# A nanobody interface with the bacterial UPF0235 protein ENP96_06665

## The starting design and its pose

The starting design is a nanobody that lies against the bacterial UPF0235 protein ENP96_06665, mainly through its CDR2 and CDR3 loops. All structures and binding effects here are model predictions, and experiments might show otherwise.

Target sequence: MAPRVPQSRSETIRLAIRVQPGAAKNEVTGYHGDALKVRLRARAQEGAANDALLRFLAELFRLPRSAIEILHGHASRDKLIAIHTQDPERVLETLQRLLPESQPLRVAPAARPPKP

Starting binder sequence: QVQLVESGGGLVQAGGSLRLSCTASGRTSNLALMAWFRQAPGKEREFLATVLWLSGRTYYMDSVKGRFTISRDKGKNTVYLQMDSLKPEDTAVYYCTAELFSGVFKPYWGQGTQVTVSS

Predicted complex (target, then binder):
Amino acid sequence: MAPRVPQSRSETIRLAIRVQPGAAKNEVTGYHGDALKVRLRARAQEGAANDALLRFLAELFRLPRSAIEILHGHASRDKLIAIHTQDPERVLETLQRLLPESQPLRVAPAARPPKP
Amino acid sequence: QVQLVESGGGLVQAGGSLRLSCTASGRTSNLALMAWFRQAPGKEREFLATVLWLSGRTYYMDSVKGRFTISRDKGKNTVYLQMDSLKPEDTAVYYCTAELFSGVFKPYWGQGTQVTVSS
């Protein structure tokens, strides 16, 4: 058996995010369907909103800006974000703390189960 | 990519206990968390508890905290729900879910297992 390489430390987390620009402050406000809803102070202009989102997420997760990228939805409020990290559970724990309800992390509050 | 199989449901008297199991198979090297939901007849699906896969850290809804315990065995790719002090209102189909780091908030679902608590 080959020696185990510690590959669980370097992961890409994909988050679906719904952006609401023009807000009074940057904040995570909970779920919007399957997406995490994020309010941003930035104007509703694509470049400003995208820059603000990536800076906010980098600060939030304590990661370099280069670790966070938009995979899809550059011109849309519905974005798919990649987070590259050697500590993926720290990202999940941060998300848990940011949920607006004082409730445990929920993975699919609106999703339907597969039919039996 | 990931298949989930629940077991351990059944009929139990109020005040009794059951332990549910759910085993994940397929492409499981990237598991981020597993969780339990339930759905009672005529009601919406309810989140119960989550376990983070790497650390084993757990989170519970207030309605079941103190009575239900989620845990996992990484070697068996299995999550458990120990349910104590069961009440008739716990009667439901119980579902396990799993999420991968590549798709957080995009869960895989099991088929469910029936739990019936008689008074």

Residues are numbered sequentially along each chain, without an antibody numbering scheme. The binder's CDR2 rests on a target helix: the backbones of W53, L54 and S55 hydrogen-bond to target E89, and R57 forms a salt bridge with target E93. In CDR3, binder F101 lies against target E11, P88 and L92, while binder F105 meets target L15 and V107. Framework residues add contacts with the target's proline-rich tail.

Each trial makes one mutation in the best design so far, called the parent, and is judged against it.

## The CDR2 contact and the CDR3 loop

The first trial, L52→F in the binder's CDR2, lowers predicted binding relative to the parent. The leucine rests against target E89 and L92 on the helix, whereas the phenylalanine variant cannot be placed reliably. A rigid ring may be too bulky so close to the hydrogen bonds that hold CDR2 on target E89.

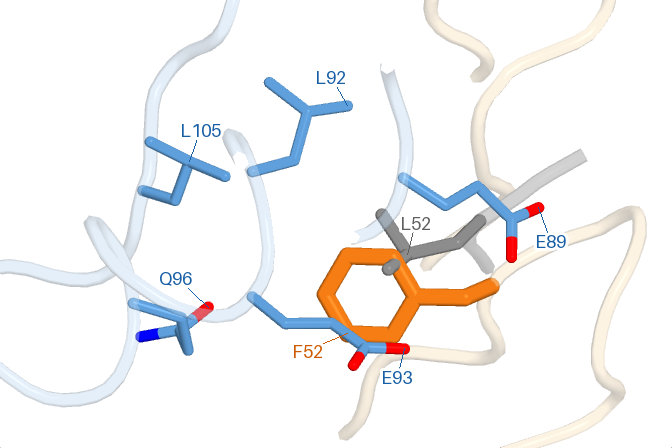
Binder L52→F beside target E89, L92 and E93, with the old side chain in gray, the new one in orange and target residues in blue. These views use one predicted model apiece and draw its polar contacts as dashes; only those that persist from model to model count as bonds in the text.

The G103→F variant, altered in CDR3, is predicted to engage the target more strongly than the parent does. Glycine and phenylalanine both only graze target R14, so the contacts do not explain the gain. Replacing a flexible glycine may restrict the loop to more useful conformations. This variant becomes the parent.

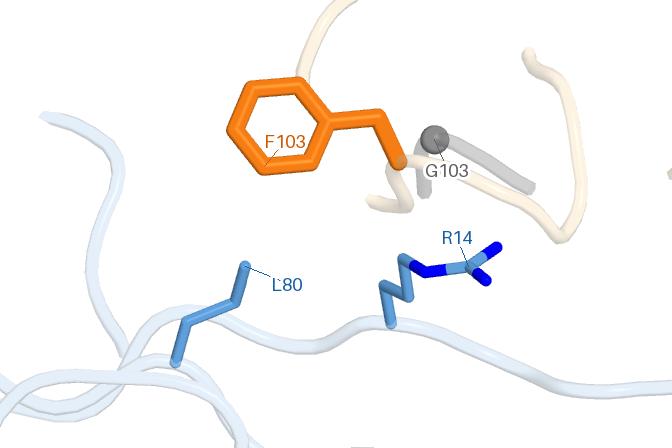
Binder G103→F near target R14 and L80.

With F105→R in CDR3, the binder's hold is expected to loosen greatly. In the parent, the phenylalanine sits against target L15 and Y31, both on strands; with arginine, no dependable pose emerges. This largely nonpolar patch probably cannot compensate a charged group for the water it would have to shed.

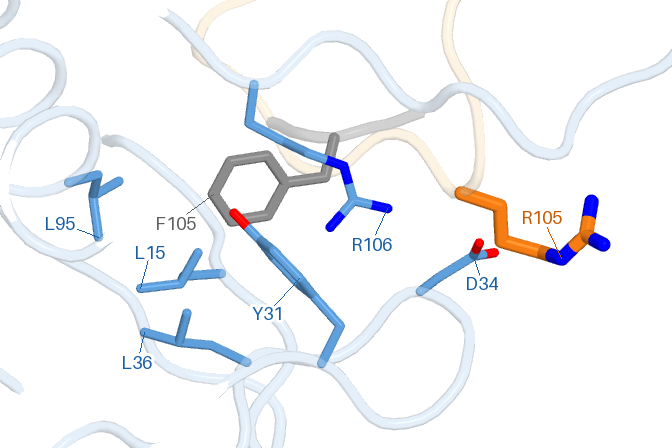
Binder F105→R overlaid on the parent's pose, with target L15, Y31, D34 and L36.

Relative to the parent, L52→R weakens the predicted association. The binder's leucine now lies against target E89 and E93, which might seem inviting partners for arginine, yet the variant's placement is uncertain. Both larger replacements fare worse, suggesting that compact packing matters more here than charge pairing.

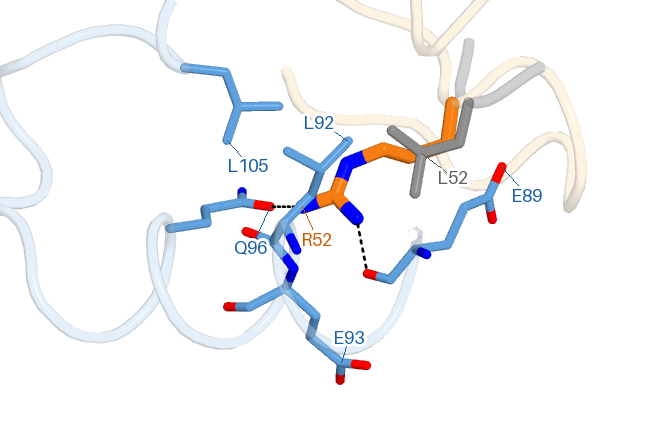
Binder L52→R near target E89, L92 and E93.

For this binder, F105→L helps predicted binding. Leucine keeps the contacts with target L15 and Y31 and adds target L36. The pose shifts, and binder E99 and P107 lose their packing against target V107 and A108, respectively. The smaller, branched side chain presumably fits the nonpolar patch better than the flat ring does. The mutation is carried forward.

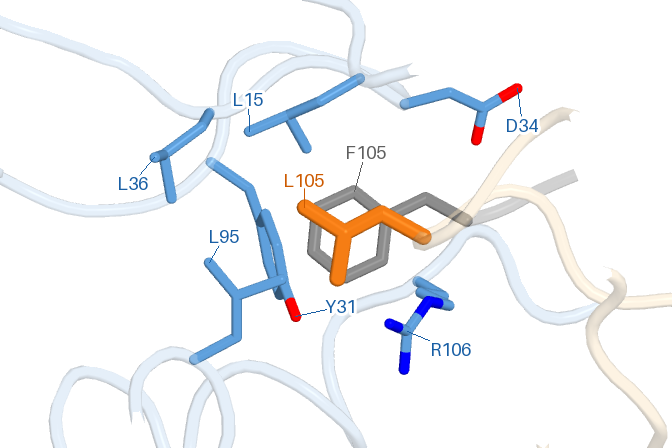
Binder F105→L among target L15, Y31 and L36.

## CDR3 between strand and helix

In predicted binding, F101→V makes the binder far inferior to the parent. The phenylalanine spans two target elements, touching E11 and I13 on a strand and P88 and L92 on the helix, while its backbone hydrogen-bonds to that of target R14. The valine variant has no well-defined pose. Although hydrophobic, valine is probably too short to bridge the two surfaces.

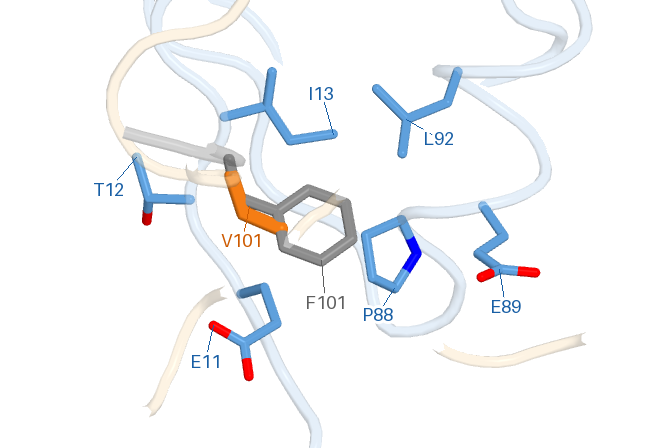
Binder F101→V with target E11, I13, P88 and L92.

The mutation F101→W brings predicted binding below that of the parent. Tryptophan preserves the backbone bond to target R14 and the packing against target I13, P88 and L92, but exchanges target E11 for E89. A larger aromatic can therefore occupy the site, though it apparently fits less well than phenylalanine.

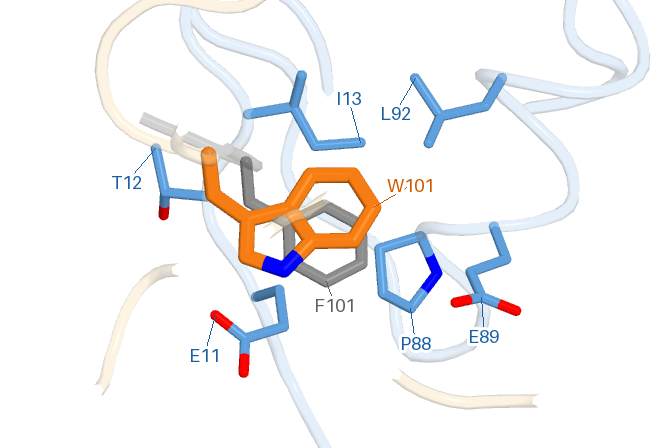
Binder F101→W with target E11, I13, P88, E89 and L92.

The binder's L105→P variant is predicted to engage the target far less strongly than the parent does. Leucine covers target L15, Y31 and L36, whereas proline leaves the complex without a credible arrangement. Proline reaches less far and constrains the backbone, so it may both vacate the patch and distort CDR3. Being nonpolar is evidently not enough.

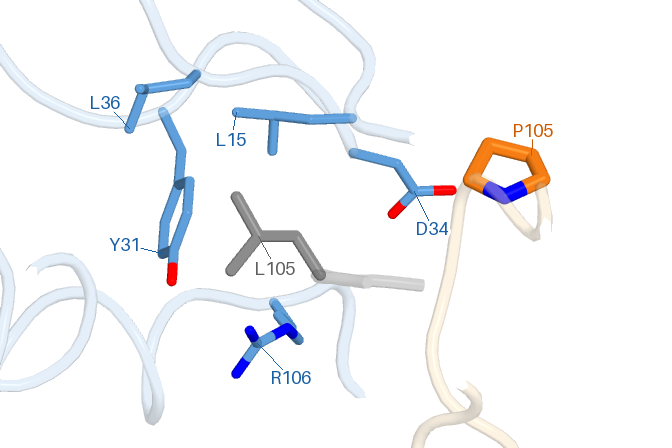
Binder L105→P overlaid on the parent's pose, with target L15, Y31 and L36.

With V104→I in CDR3, the binder's grip is expected to stay about the same. Both residues touch target I13 and L92 and make a backbone hydrogen bond with the backbone of target R14. Binder L33 gains a contact with target L105, without evident benefit. Both side chains are β-branched and suit an extended backbone, which may explain their equivalence. The parent keeps valine.

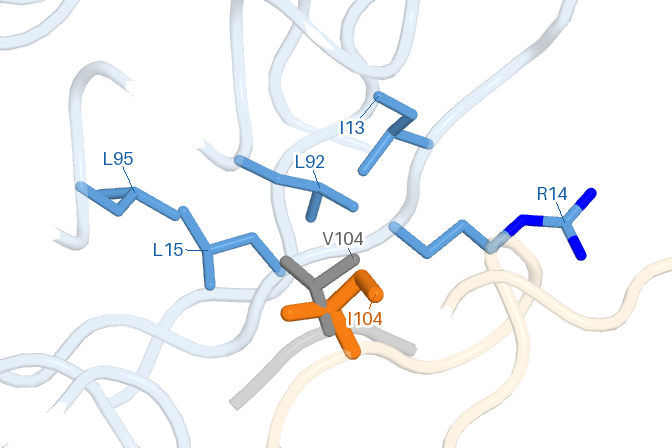
Binder V104→I beside target I13, R14, L15 and L92.

## CDR1 and the neighboring CDR3 positions

Compared with the parent, A32→S in CDR1 weakens the modelled association. Alanine and serine alike make only marginal contact with target E89 and L92, so the contacts offer no clear explanation. A hydroxyl may be poorly accommodated in a confined spot beside the target's leucine.

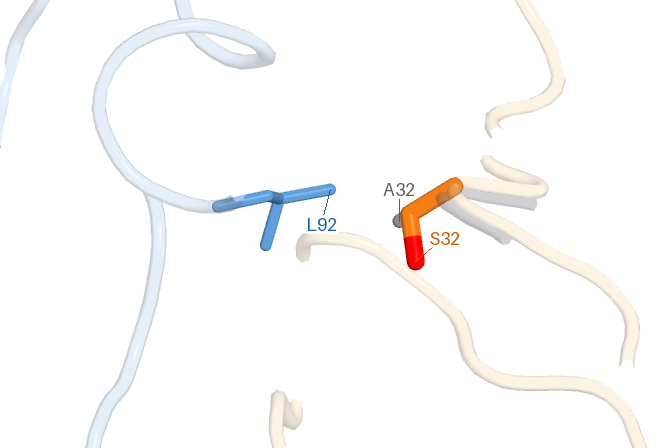
Binder A32→S near target L92.

Also in CDR1, N30→K helps predicted binding. Asparagine scarcely reaches target E11, but the longer, positively charged lysine forms a salt bridge with it. This new pairing plausibly outweighs the accompanying loss of packing between binder K106 and target D34. The variant becomes the parent.

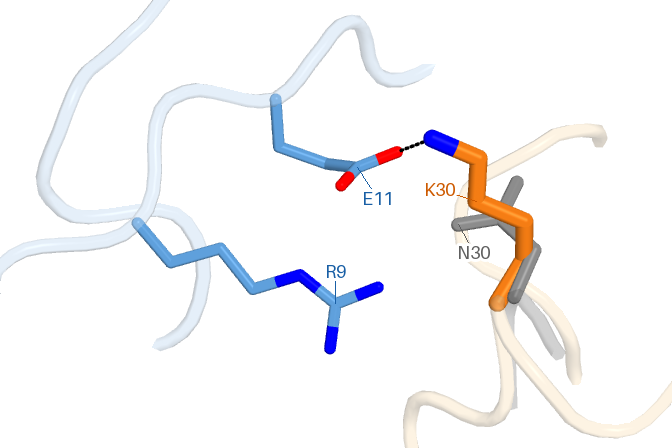
Binder N30→K near target R9 and E11.

A32→W is predicted to leave the binder far inferior to the parent. Alanine just brushes target E89 and L92, and the tryptophan variant finds no convincing pose. Light contact need not mean spare room: taken with the serine result, this suggests a tight space best suited to a small nonpolar group.

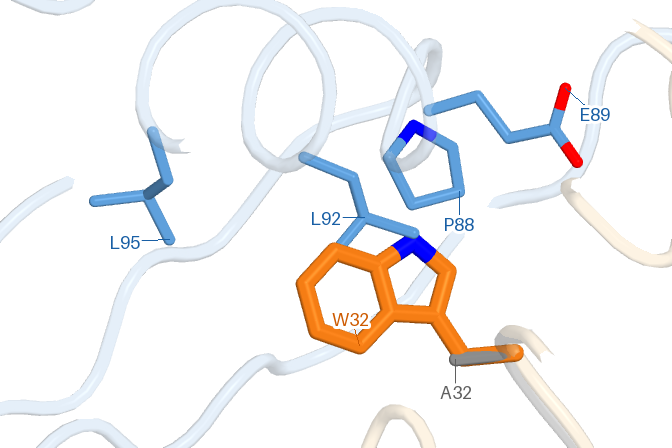
Binder A32→W overlaid on the parent's pose, with target P88, E89, L92 and L95.

In CDR3, F101→N sends predicted binding far below that of the parent. The phenylalanine packs against target E11, I13, P88 and L92, while the asparagine variant cannot be positioned with confidence. A short polar amide is an unlikely substitute for that broad nonpolar surface. Of the residues tried here, only the aromatics support a defined pose.

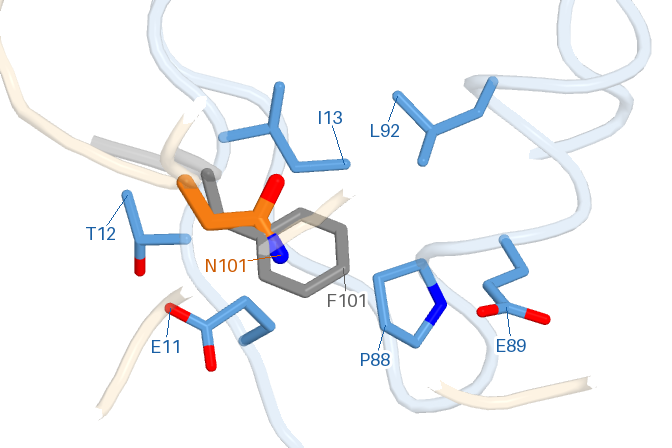
Binder F101→N overlaid on the parent's pose, with target E11, I13, P88 and L92.

The E99→Q variant, also in CDR3, engages the target more strongly than the parent does in the predictions. Glutamate is only in slight contact with target L105, whereas glutamine packs against target R106. The pose shifts: binder L105 gains target A35 and binder K106 regains target D34, while binder L52 loses target E93 and binder V104 loses target L92. Arginine might seem to favor glutamate, but a neutral amide may be easier to bury, and the resettled loop may also contribute. The mutation is retained.

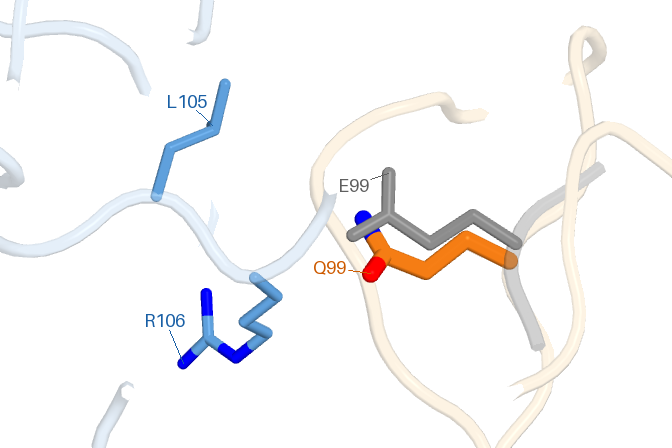
Binder E99→Q beside target L105 and R106.

## The CDR2 tip and the strand contact

With L54→F in CDR2, the binder's hold is expected to remain much as it is. Phenylalanine trades leucine's packing against target E89 for target R9 but keeps the backbone hydrogen bond to E89. As the pose shifts, binder L52 recovers target E93 and binder K30 loses its packing against target E11. These exchanges appear to cancel, and the parent stands.

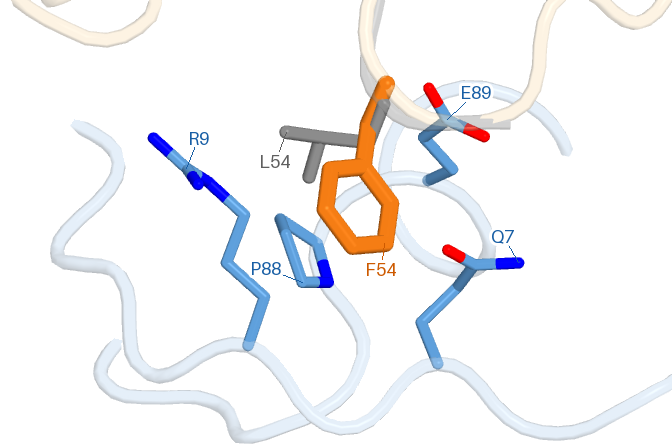
Binder L54→F near target Q7, R9, P88 and E89.

Relative to the parent, L54→R does not appreciably alter the predicted association. Arginine keeps both the packing and the backbone bond with target E89, and adds packing against target P88, a hydrogen bond to the backbone of target R9 and a salt bridge with target E11. Again binder L52 gains target E93, while binder K30 stops packing against target E11. The extra contacts bring no net gain, perhaps because the two basic residues share one acidic partner. The backbone bond, common to all three residues, may matter most here, and leucine stays.

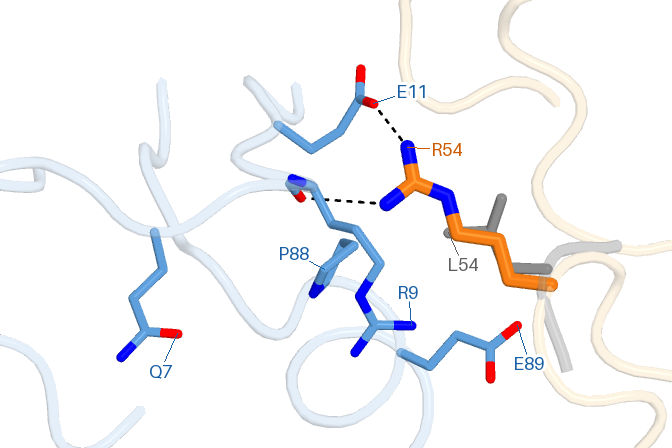
Binder L54→R with target R9, E11, P88 and E89.

In CDR3, V104→W severely hinders predicted binding. Valine lies against target I13 and L15 and pairs its backbone with target R14; tryptophan gives up these contacts and meets target L80 in a shifted pose. Binder F101 also loses its backbone bond to target R14, and binder F103 and K30 lose their packing against target A16 and E11, respectively. New contacts from binder S29, R57 and Y59 to target R9, E93 and Q96 do not compensate. A site that accepts isoleucine seems unable to fit an indole without pushing CDR3 off the strand.

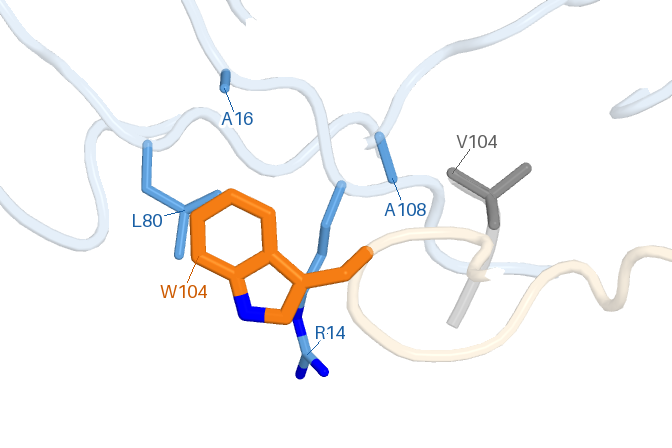
Binder V104→W with target R14, A16 and L80, the parent overlaid on the new pose.

## The resulting interface

The best design carries N30→K, E99→Q, G103→F and F105→L. It is predicted to bind far better than the starting design, and its interface is modelled with confidence.

Final binder sequence: QVQLVESGGGLVQAGGSLRLSCTASGRTSKLALMAWFRQAPGKEREFLATVLWLSGRTYYMDSVKGRFTISRDKGKNTVYLQMDSLKPEDTAVYYCTAQLFSFVLKPYWGQGTQVTVSS

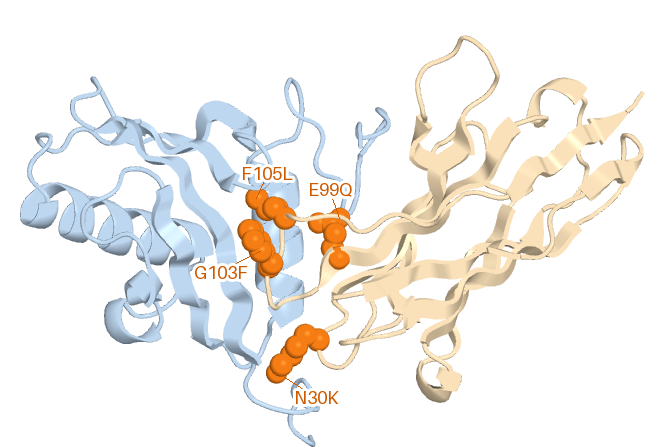
The whole final complex, with the target in pale blue, the binder in pale orange and the side chains that differ from the start as orange spheres.

The predictions favor a binder that holds the target's strand and helix together. In CDR3, the backbones of positions 101 and 104 pair with target R14. Position 101 is best served by phenylalanine bridging target I13, P88 and L92, position 104 by valine or isoleucine, and position 105 by leucine against target L15, Y31, A35 and L36. Phenylalanine is preferred to glycine at 103, where it comes to rest on target A16, and glutamine to glutamate at 99.

On the helix, the favored designs preserve the CDR2 hydrogen bonds to target E89, with leucine at binder position 52 and alanine at 32, while position 54 tolerates varied side chains. Salt bridges join binder K30, R57 and K106 to target E11, E93 and D34, respectively, although only the first is tested by mutation. The predictions disfavor large side chains at binder positions 32, 52 and 104, serine at 32, arginine or proline at 105, and either shrinking or enlarging the phenylalanine at 101.